Interviewer: The target is a CARDB domain-containing protein from Methanosarcina: MTPDEGEYSSVSVEDIEVKSLSEEYSTPSSEGKGDVLNVTACIINADKADSSALLILFELKNTDSSEPSSSREVATKNVELDSIKGRSMLYQSVQLTVPGPGTYDIDVFVSEEGKTPSTGLGMVFLVGEEGEVGTF

The starting nanobody, numbered sequentially along its chain, is: EVQLLESGGGEVQPGGSLRLSCAASGFTVSSNIMSWYRQAPGKQREWVSVIARAGHTFYAESVKGRFTISRDNAKNTLYLQMSSLRAEDTAVYYCAKNPSEDGPLNRNYWGQGTLVTVKP

Structure prediction before any mutation:
């Protein structure tokens, strides 16, 4: 067997969707609190077998900042899953808070226990003055 | 009042081993997703390893097979056993408590870090 076959996870992130929950509320955010985003990842298991345990990591960073990338972290969420059934997909959502308007990166990684993770998926988006989300 | 205190860093020769410790207070390690990150000078902080609440373990590709994350619930302590160390493993290593979905914060709680230097 070749070194890379069977070592890499067949579970991968296929898509990311970002929506602002502030756009769904009429109540203004006037007290210095950030907007709440709903971030949904589409996770697929391409193997015929059910996956082993999974960790989905959501990392949100501010791309406007002149600070080093590690100090630009805005929000992080981890989700544990027992399994995704073979030949199936799952939509996993988390809520993340941003401090205000700006340009942000969201990266989503999935790791399967006992396997080498596949490449994650990233997306750059804008948060406008009224909390609206724009993609490039 | 969440506190994380890393220790066990130091200098080591290539191929050597170190065990990092992270003593936790203000919360229960086994009730939280816990992780190790590292940051080399001038580079992004990168994920190294995670232990889930149920005890499942996950590793970045660069460390899989060389590093082992574990915890001792009686001591409320997280560990990273590092072996087969390489020059590229030189970094400040950080223990982190990942935010829960229920928590009021969206950010990791970080320790102050412990330096690991692998000499050429």
């Amino acid at each position: 067997m070749t070194p890379d076959e069977g070592e890499y996870s067949s579970v991968s992130v296929e898509d990311i969707e970002v929506k602002s929950l502030s756009e769904e509320y009429s109540t203004p955010s006037s007290e210095g609190k950030g907007d709440v985003l709903n971030v949904t990842a589409c996770i697929i298991n391409a193997d015929k077998a059910d996956s082993s345990a999974l960790l989905i990591l959501f990392e949100l960073k501010n791309t406007d900042s002149s600070e080093p990338s590690s100090s630009r972290e805005v929000a992080t969420k981890n989700v544990e899953l027992d399994s995704i059934k073979g030949r199936s997909m799952l939509y996993q959502s988390v809520q993340l808070t941003v401090p205000g308007p700006g340009t942000y990166d969201i990266d989503v990684f999935v790791s399967e226990e006992g396997k080498t993770p596949s490449t994650g998926l990233g997306m750059v988006f804008l948060v406008g003055e009224e909390g609206e989300v724009g993609t490039f | 009042e969440v506190q994380l205190l890393e220790s066990g860093g130091g200098e080591v020769q290539p191929g050597g081993s170190l065990r990092l410790s992270c003593a936790a207070s203000g919360f229960t390690v086994s009730s939280n997703i816990m992780s190790w990150y590292r940051q080399a000078p001038g580079k992004q902080r990168e994920w190294v390893s995670v232990i889930a609440r149920a005890g499942h373990t996950f590793y970045a590709e660069s460390v899989k097979g060389r590093f082992t994350i574990s915890r001792d619930n009686a001591k409320n302590t997280l560990y990273l056993q590092m072996s087969s160390l390489r020059a590229e493993d030189t970094a400040v290593y950080y223990c982190a408590k990942n935010p829960s979905e229920d928590g009021p914060l969206n950010r990791n709680y970080w320790g102050q870090g412990t330096l690991v230097t692998v000499k050429p």

Designer: All structures and outcomes here come from computation, not from experiment.

Interviewer: Is predicted binding worse or better with T57K and S100F?

Designer: Far worse. The binder's Thr57, in CDR2, makes a backbone hydrogen bond to target Glu113, while Ser100 in CDR3 has no steady contact. The candidate has no reliable pose, so its new contacts are unknown and neither substitution can be singled out.

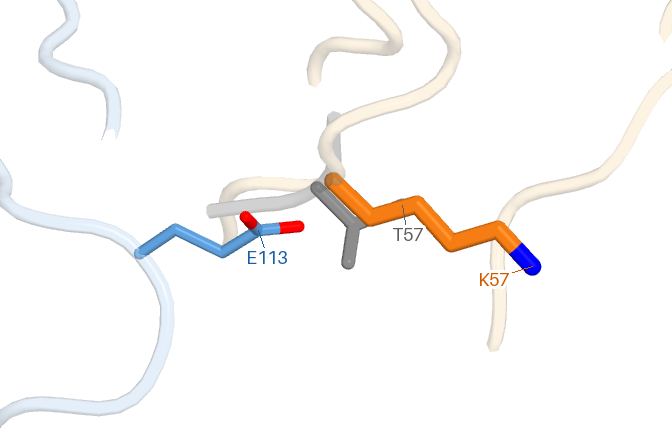
T57K beside target Glu113, with the old side chain gray, the new one orange and target residues blue. The close-ups each come from a single predicted structure, whose polar contacts are dashed; the text follows the consensus of the predictions, so the two can differ.

Interviewer: Tell me whether P99H with N106S binds better or worse than the baseline, our best design so far.

Designer: Much worse, by prediction. In CDR3, Asn106 rests against target Ala75 and Lys77 and pairs backbones with Thr76. Pro99 has no stable partner, but its rigid ring may shape the loop. That remains an inference, since the candidate's placement is uncertain.

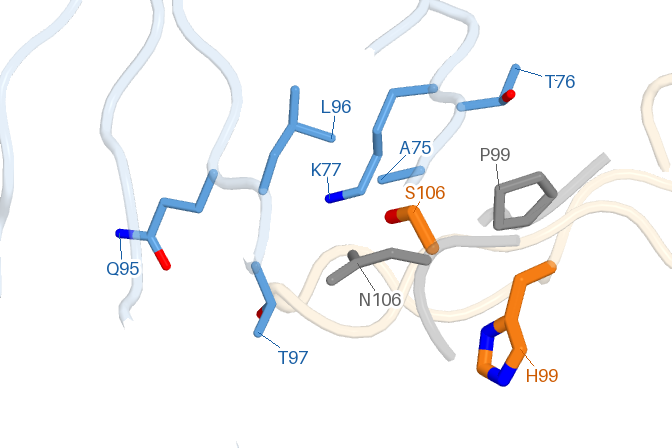
N106S and P99H, with target Ala75 to Lys77 and Gln95 to Thr97.

Interviewer: Do I33V, R53H, F58M and S100R leave affinity intact?

Designer: No, predicted affinity drops sharply, and no clear pose emerges. Ile33 in CDR1 normally touches target Asn78 and Glu80. In CDR2, Arg53 forms a salt bridge with Glu80, and Phe58 covers target Ala53 to Leu55 and Ser111 to Glu113. A mostly neutral histidine and a flexible methionine may be poor replacements for that charge and flat ring.

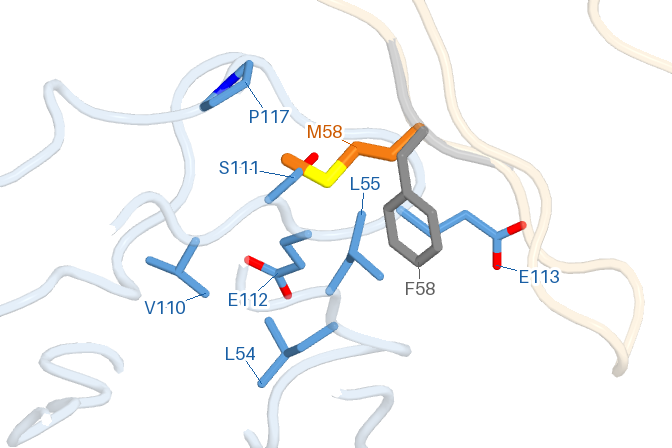
F58M laid onto the baseline pose, near target Leu54, Leu55 and Val110 to Glu113.

Interviewer: Which better describes I33L, V50Y, F58M and S100G together: a stronger binder or a weaker one?

Designer: A far weaker one, as modelled, with no dependable placement. Val50 in CDR2 sits against target Leu55, where tyrosine may be too bulky. The Phe58 ring is also lost again, so the blame could be shared.

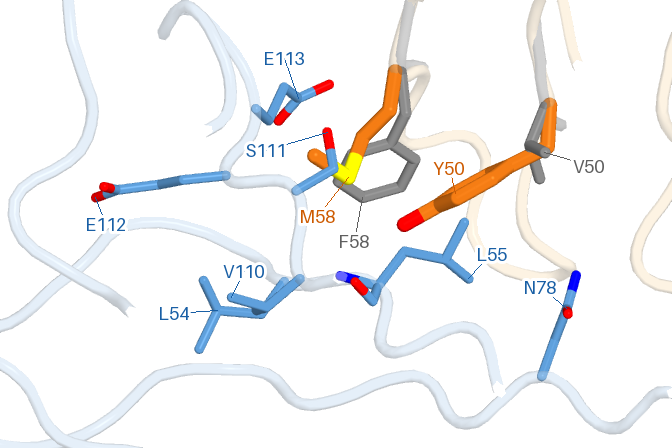
F58M and V50Y laid onto the baseline pose, near target Leu55, Asn78 and Glu113.

Interviewer: Do I33L and R107S strengthen the binder's hold?

Designer: No, computed binding gets weaker. Leucine branches differently from Ile33 and may fit less well against target Asn78 and Glu80. Arg107 in CDR3 only grazes target Val74, and serine is shorter still. The new contacts are unresolved.

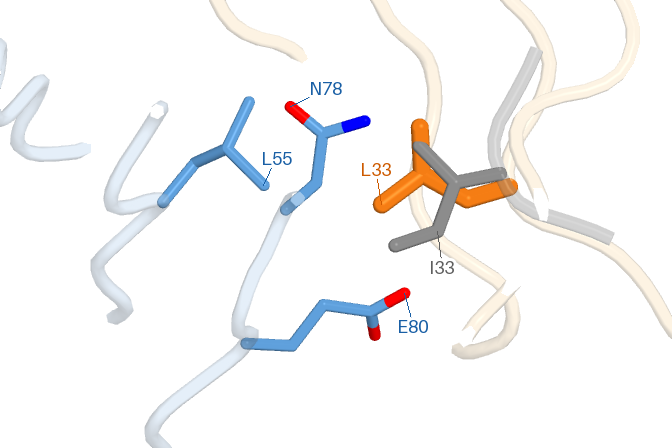
I33L with target Leu55, Asn78 and Glu80.

Interviewer: Is binding worse or better with H56R, N98F, P99V and R107Y?

Designer: The prediction is far worse. His56 in CDR2 hydrogen-bonds to target Glu113, and Asn98 in CDR3 to target Asn78. Arginine changes the reach of the first, and phenylalanine removes the polar group of the second. With four substitutions and no trustworthy pose, the cause stays open.

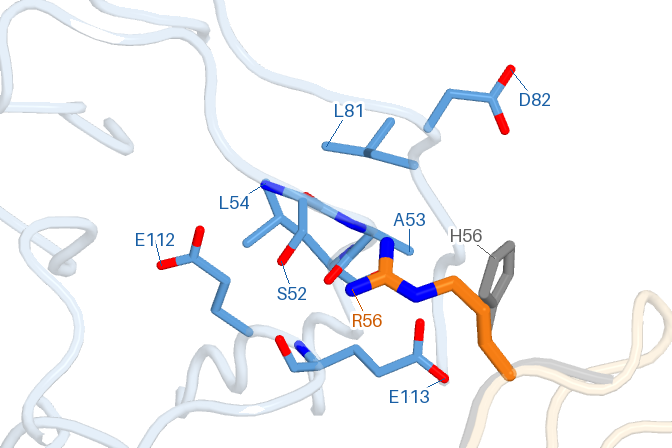
H56R laid onto the baseline pose, near target Ala53, Asp82 and Glu113.

Interviewer: Tell me whether T57K with N98Y binds better or worse than the baseline.

Designer: Much worse, computationally, and the binder finds no settled position. Tyrosine may crowd target Asn78, where the small Asn98 fits. Lysine might seem suited to acidic target Glu113, but position 57 bonds to it through the backbone, so an added charge need not help.

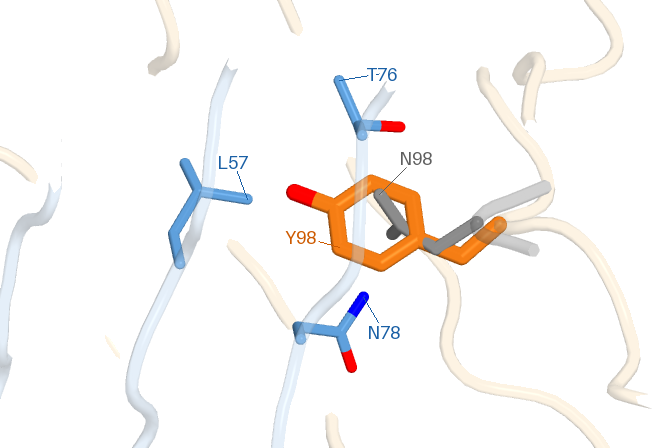
N98Y with target Leu57, Thr76 and Asn78.

Interviewer: Does affinity stay intact with N98R, S100L, R107Y and N108H?

Designer: No, expected affinity falls steeply. All four lie in CDR3, and of these only Asn98 has a firm contact, with target Asn78; Asn108 just brushes target Glu73 and Thr76. A long arginine could disturb that contact, but the modelled complex is too uncertain to tell.

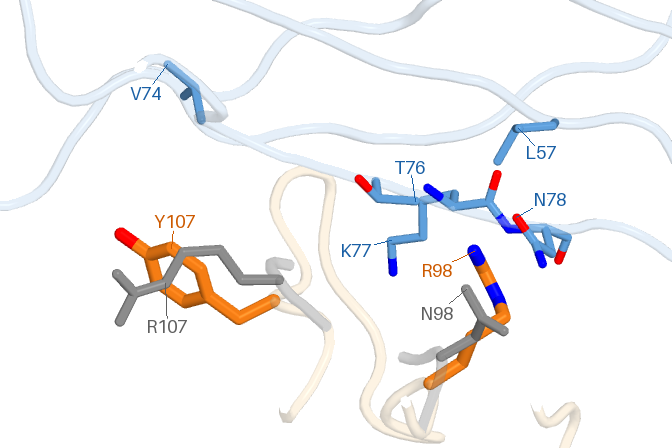
N98R and R107Y laid onto the baseline pose, near target Val74, Thr76 and Asn78.

Interviewer: Is the candidate with A52Y and N106Y a stronger binder or a weaker one?

Designer: A far weaker one is predicted, without a convincing pose. Ala52 in CDR2 lies against target Glu80, and Asn106 along the target strand at Thr76. Either site may lack room for an aromatic ring. The starting design remains the baseline.

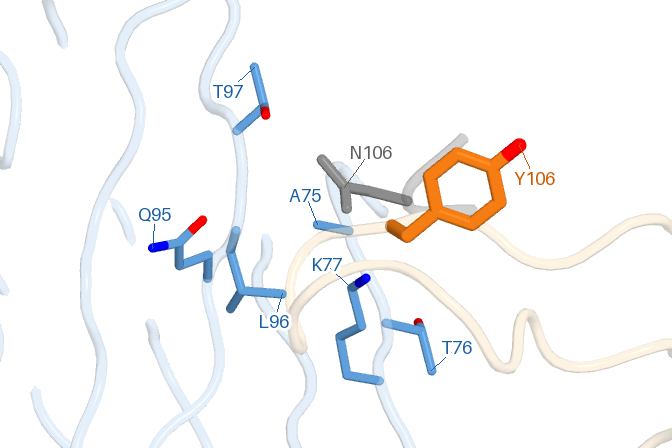
N106Y laid onto the baseline pose, near target Ala75 to Lys77 and Thr97.

Interviewer: Do V50T and R107Y strengthen the hold on the target?

Designer: Yes, they strengthen predicted binding, and both enter the baseline. Threonine, shaped much like valine, keeps the contact with target Leu55, while Tyr107 settles against target Val74, which arginine only skims. In the framework, Gln44 gains target Lys61, and Trp47 gains target Leu55 and Leu57. However, Arg53 stops packing against target Glu80, and Asn106 loses its backbone bond to target Thr76. Neither substitution earns the credit alone.

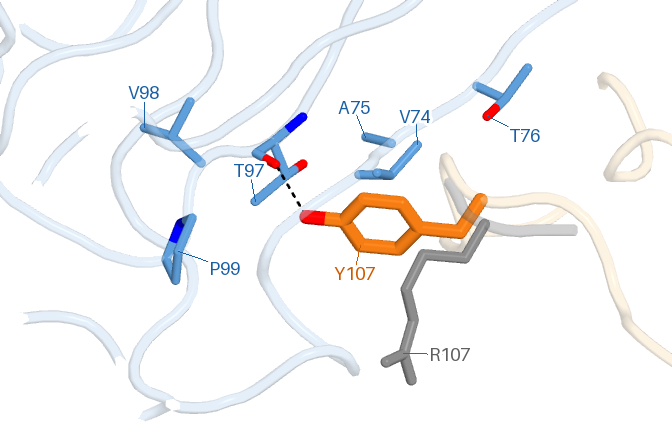
R107Y with target Val74 to Thr76 and Thr97.

Interviewer: Is binding worse or better with T50L, P99E and N108S?

Designer: Far worse, as computed, so the baseline stays. In it, Thr50, Pro99 and Asn108 touch target Leu55, Lys77 and Thr76, respectively. Leucine may be too large, and glutamate, although opposite in charge to Lys77, gives up proline's rigidity. No reliable pose confirms either idea.

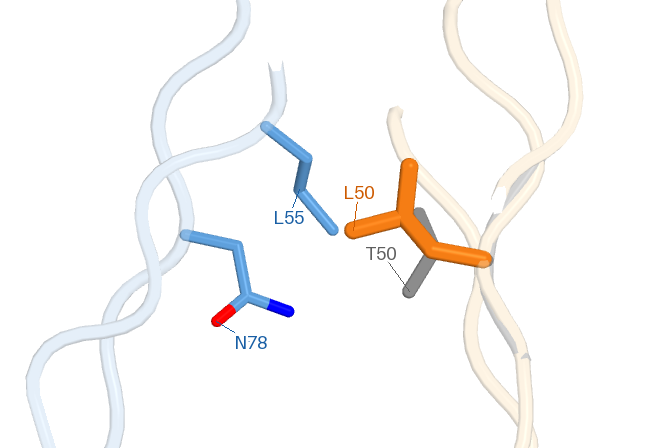
T50L laid onto the baseline pose, near target Leu55 and Asn78.

Interviewer: Tell me whether T50V, Y107P and N108I leave binding better or worse.

Designer: Much worse in the prediction, with the placement unresolved. Valine already fits against target Leu55 in the starting design, so I suspect the CDR3 substitutions. Proline removes the aromatic ring from target Val74 and constrains the backbone, while isoleucine replaces a polar group beside target Thr76.

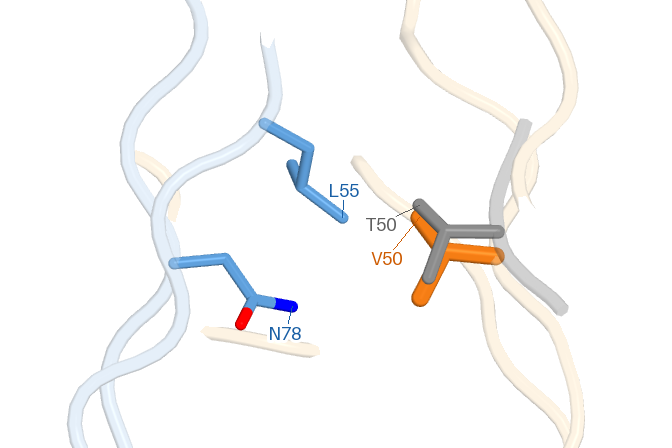
T50V with target Leu55 and Asn78.

Interviewer: Do N98H, L105P and N106S leave affinity intact?

Designer: Predicted affinity actually increases, making this the baseline. His98 keeps a hydrogen bond to target Asn78. Leu105 has no steady contact, whereas Pro105 bonds through its backbone to target Lys77, as Ser100 now does. Position 106 shifts from target Leu96 and Thr97 to Ala75 and regains its backbone pairing with Thr76. Arg53 again lies against target Glu80, though the added framework contacts disappear. Proline may organize the loop, but its effect is not isolated.

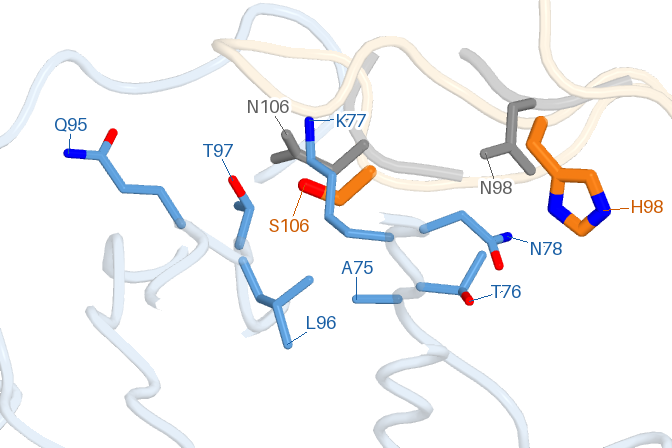
N106S and N98H, with target Ala75 to Asn78 and Gln95 to Thr97.

Interviewer: Which describes H98N, G103D, S106N and Y107R together: a stronger binder or a weaker one?

Designer: A stronger one, by prediction, and all four carry forward. Asp103 keeps glycine's backbone bond to target Lys77. Asn106, longer than serine, adds a hydrogen bond to target Thr97. Arg107 bonds to the backbone of target Val74, whereas tyrosine only brushes Thr76. Asn98 hardly reaches target Asn78, but the binder's Pro99 and Glu101 now pair backbones with that residue. This suggests the whole loop fits the strand better.

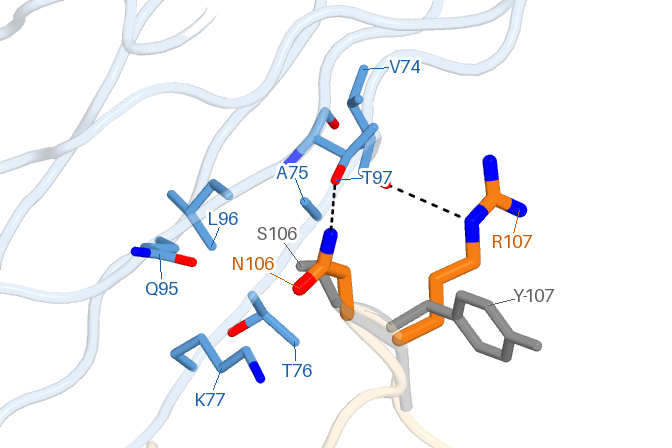
S106N and Y107R, with target Val74 to Lys77 and Gln95 to Thr97.

Interviewer: Do I33V, F58D and N108G strengthen the binder's hold?

Designer: No, modelled binding gets far weaker and the pose becomes uncertain. Aspartate replaces the broad Phe58 ring with a negative charge near target Glu112 and Glu113, which probably repel it. Valine also shortens the side chain facing target Asn78 and Glu80, and glycine may loosen CDR3.

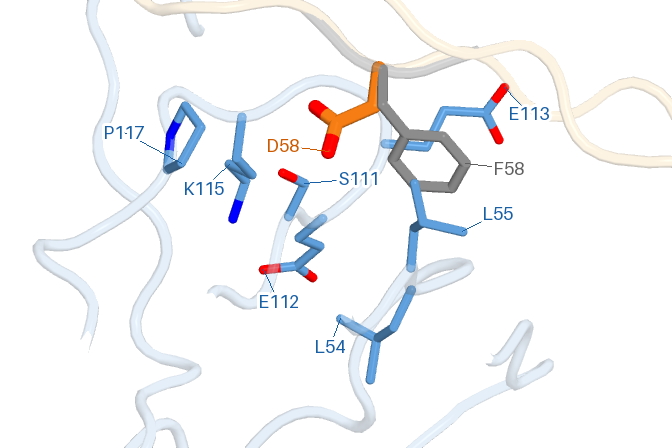
F58D laid onto the baseline pose, near target Leu54, Leu55 and Ser111 to Glu113.

Interviewer: Is binding worse or better with S100Y and E101Q?

Designer: It is predicted to be far worse. Ser100 bonds through its backbone to target Lys77, while Glu101 pairs with the backbone of target Asn78 and touches Val79. Both replacements could in principle keep those bonds, so the contacts alone don't explain the loss. Added bulk or lost charge might matter, but there is no dependable pose to consult.

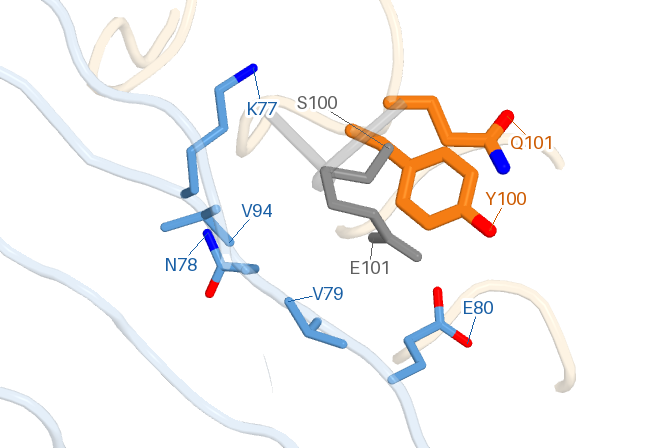
E101Q and S100Y laid onto the baseline pose, near target Lys77 to Glu80.

Interviewer: Which design is best overall?

Designer: The one that differs from the start by V50T, G103D and L105P. Its predicted binding is far better than the starting design's, and its interface is modelled with confidence: EVQLLESGGGEVQPGGSLRLSCAASGFTVSSNIMSWYRQAPGKQREWVSTIARAGHTFYAESVKGRFTISRDNAKNTLYLQMSSLRAEDTAVYYCAKNPSEDDPPNRNYWGQGTLVTVKP

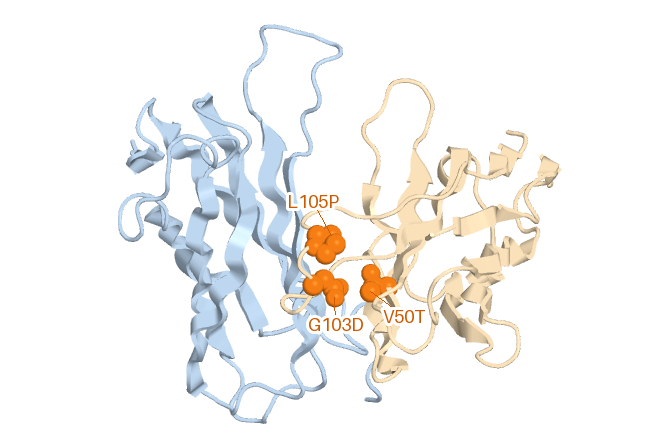
The final complex, target pale blue and binder pale orange, with side chains that differ from the start as orange spheres.

Interviewer: What does this target want from a binder?

Designer: The predictions favor a CDR3 lying along the target strand from Val74 to Val79, held largely by backbone hydrogen bonds. The best loop has prolines at 99 and 105, a small Ser100, acidic Glu101 and Asp103, and hydrogen-bonding side chains at Asn106 and Arg107.

Elsewhere they favor a branched Ile33 against target Asn78, a compact residue at 50 against target Leu55, and a small Ala52 and positive Arg53 at target Glu80. His56 and the Thr57 backbone bond to target Glu113, beside the aromatic Phe58. Framework Glu61 and Lys64 reach target Tyr8 and Lys115.

They disfavor candidates that put large side chains at 50, 52, 98, 100 or 106, or replace Ile33, Thr57, Phe58 or Pro99. Because the substitutions come in groups, these warnings apply to combinations: Tyr107 and Ser106 each appear in both stronger and weaker predicted binders.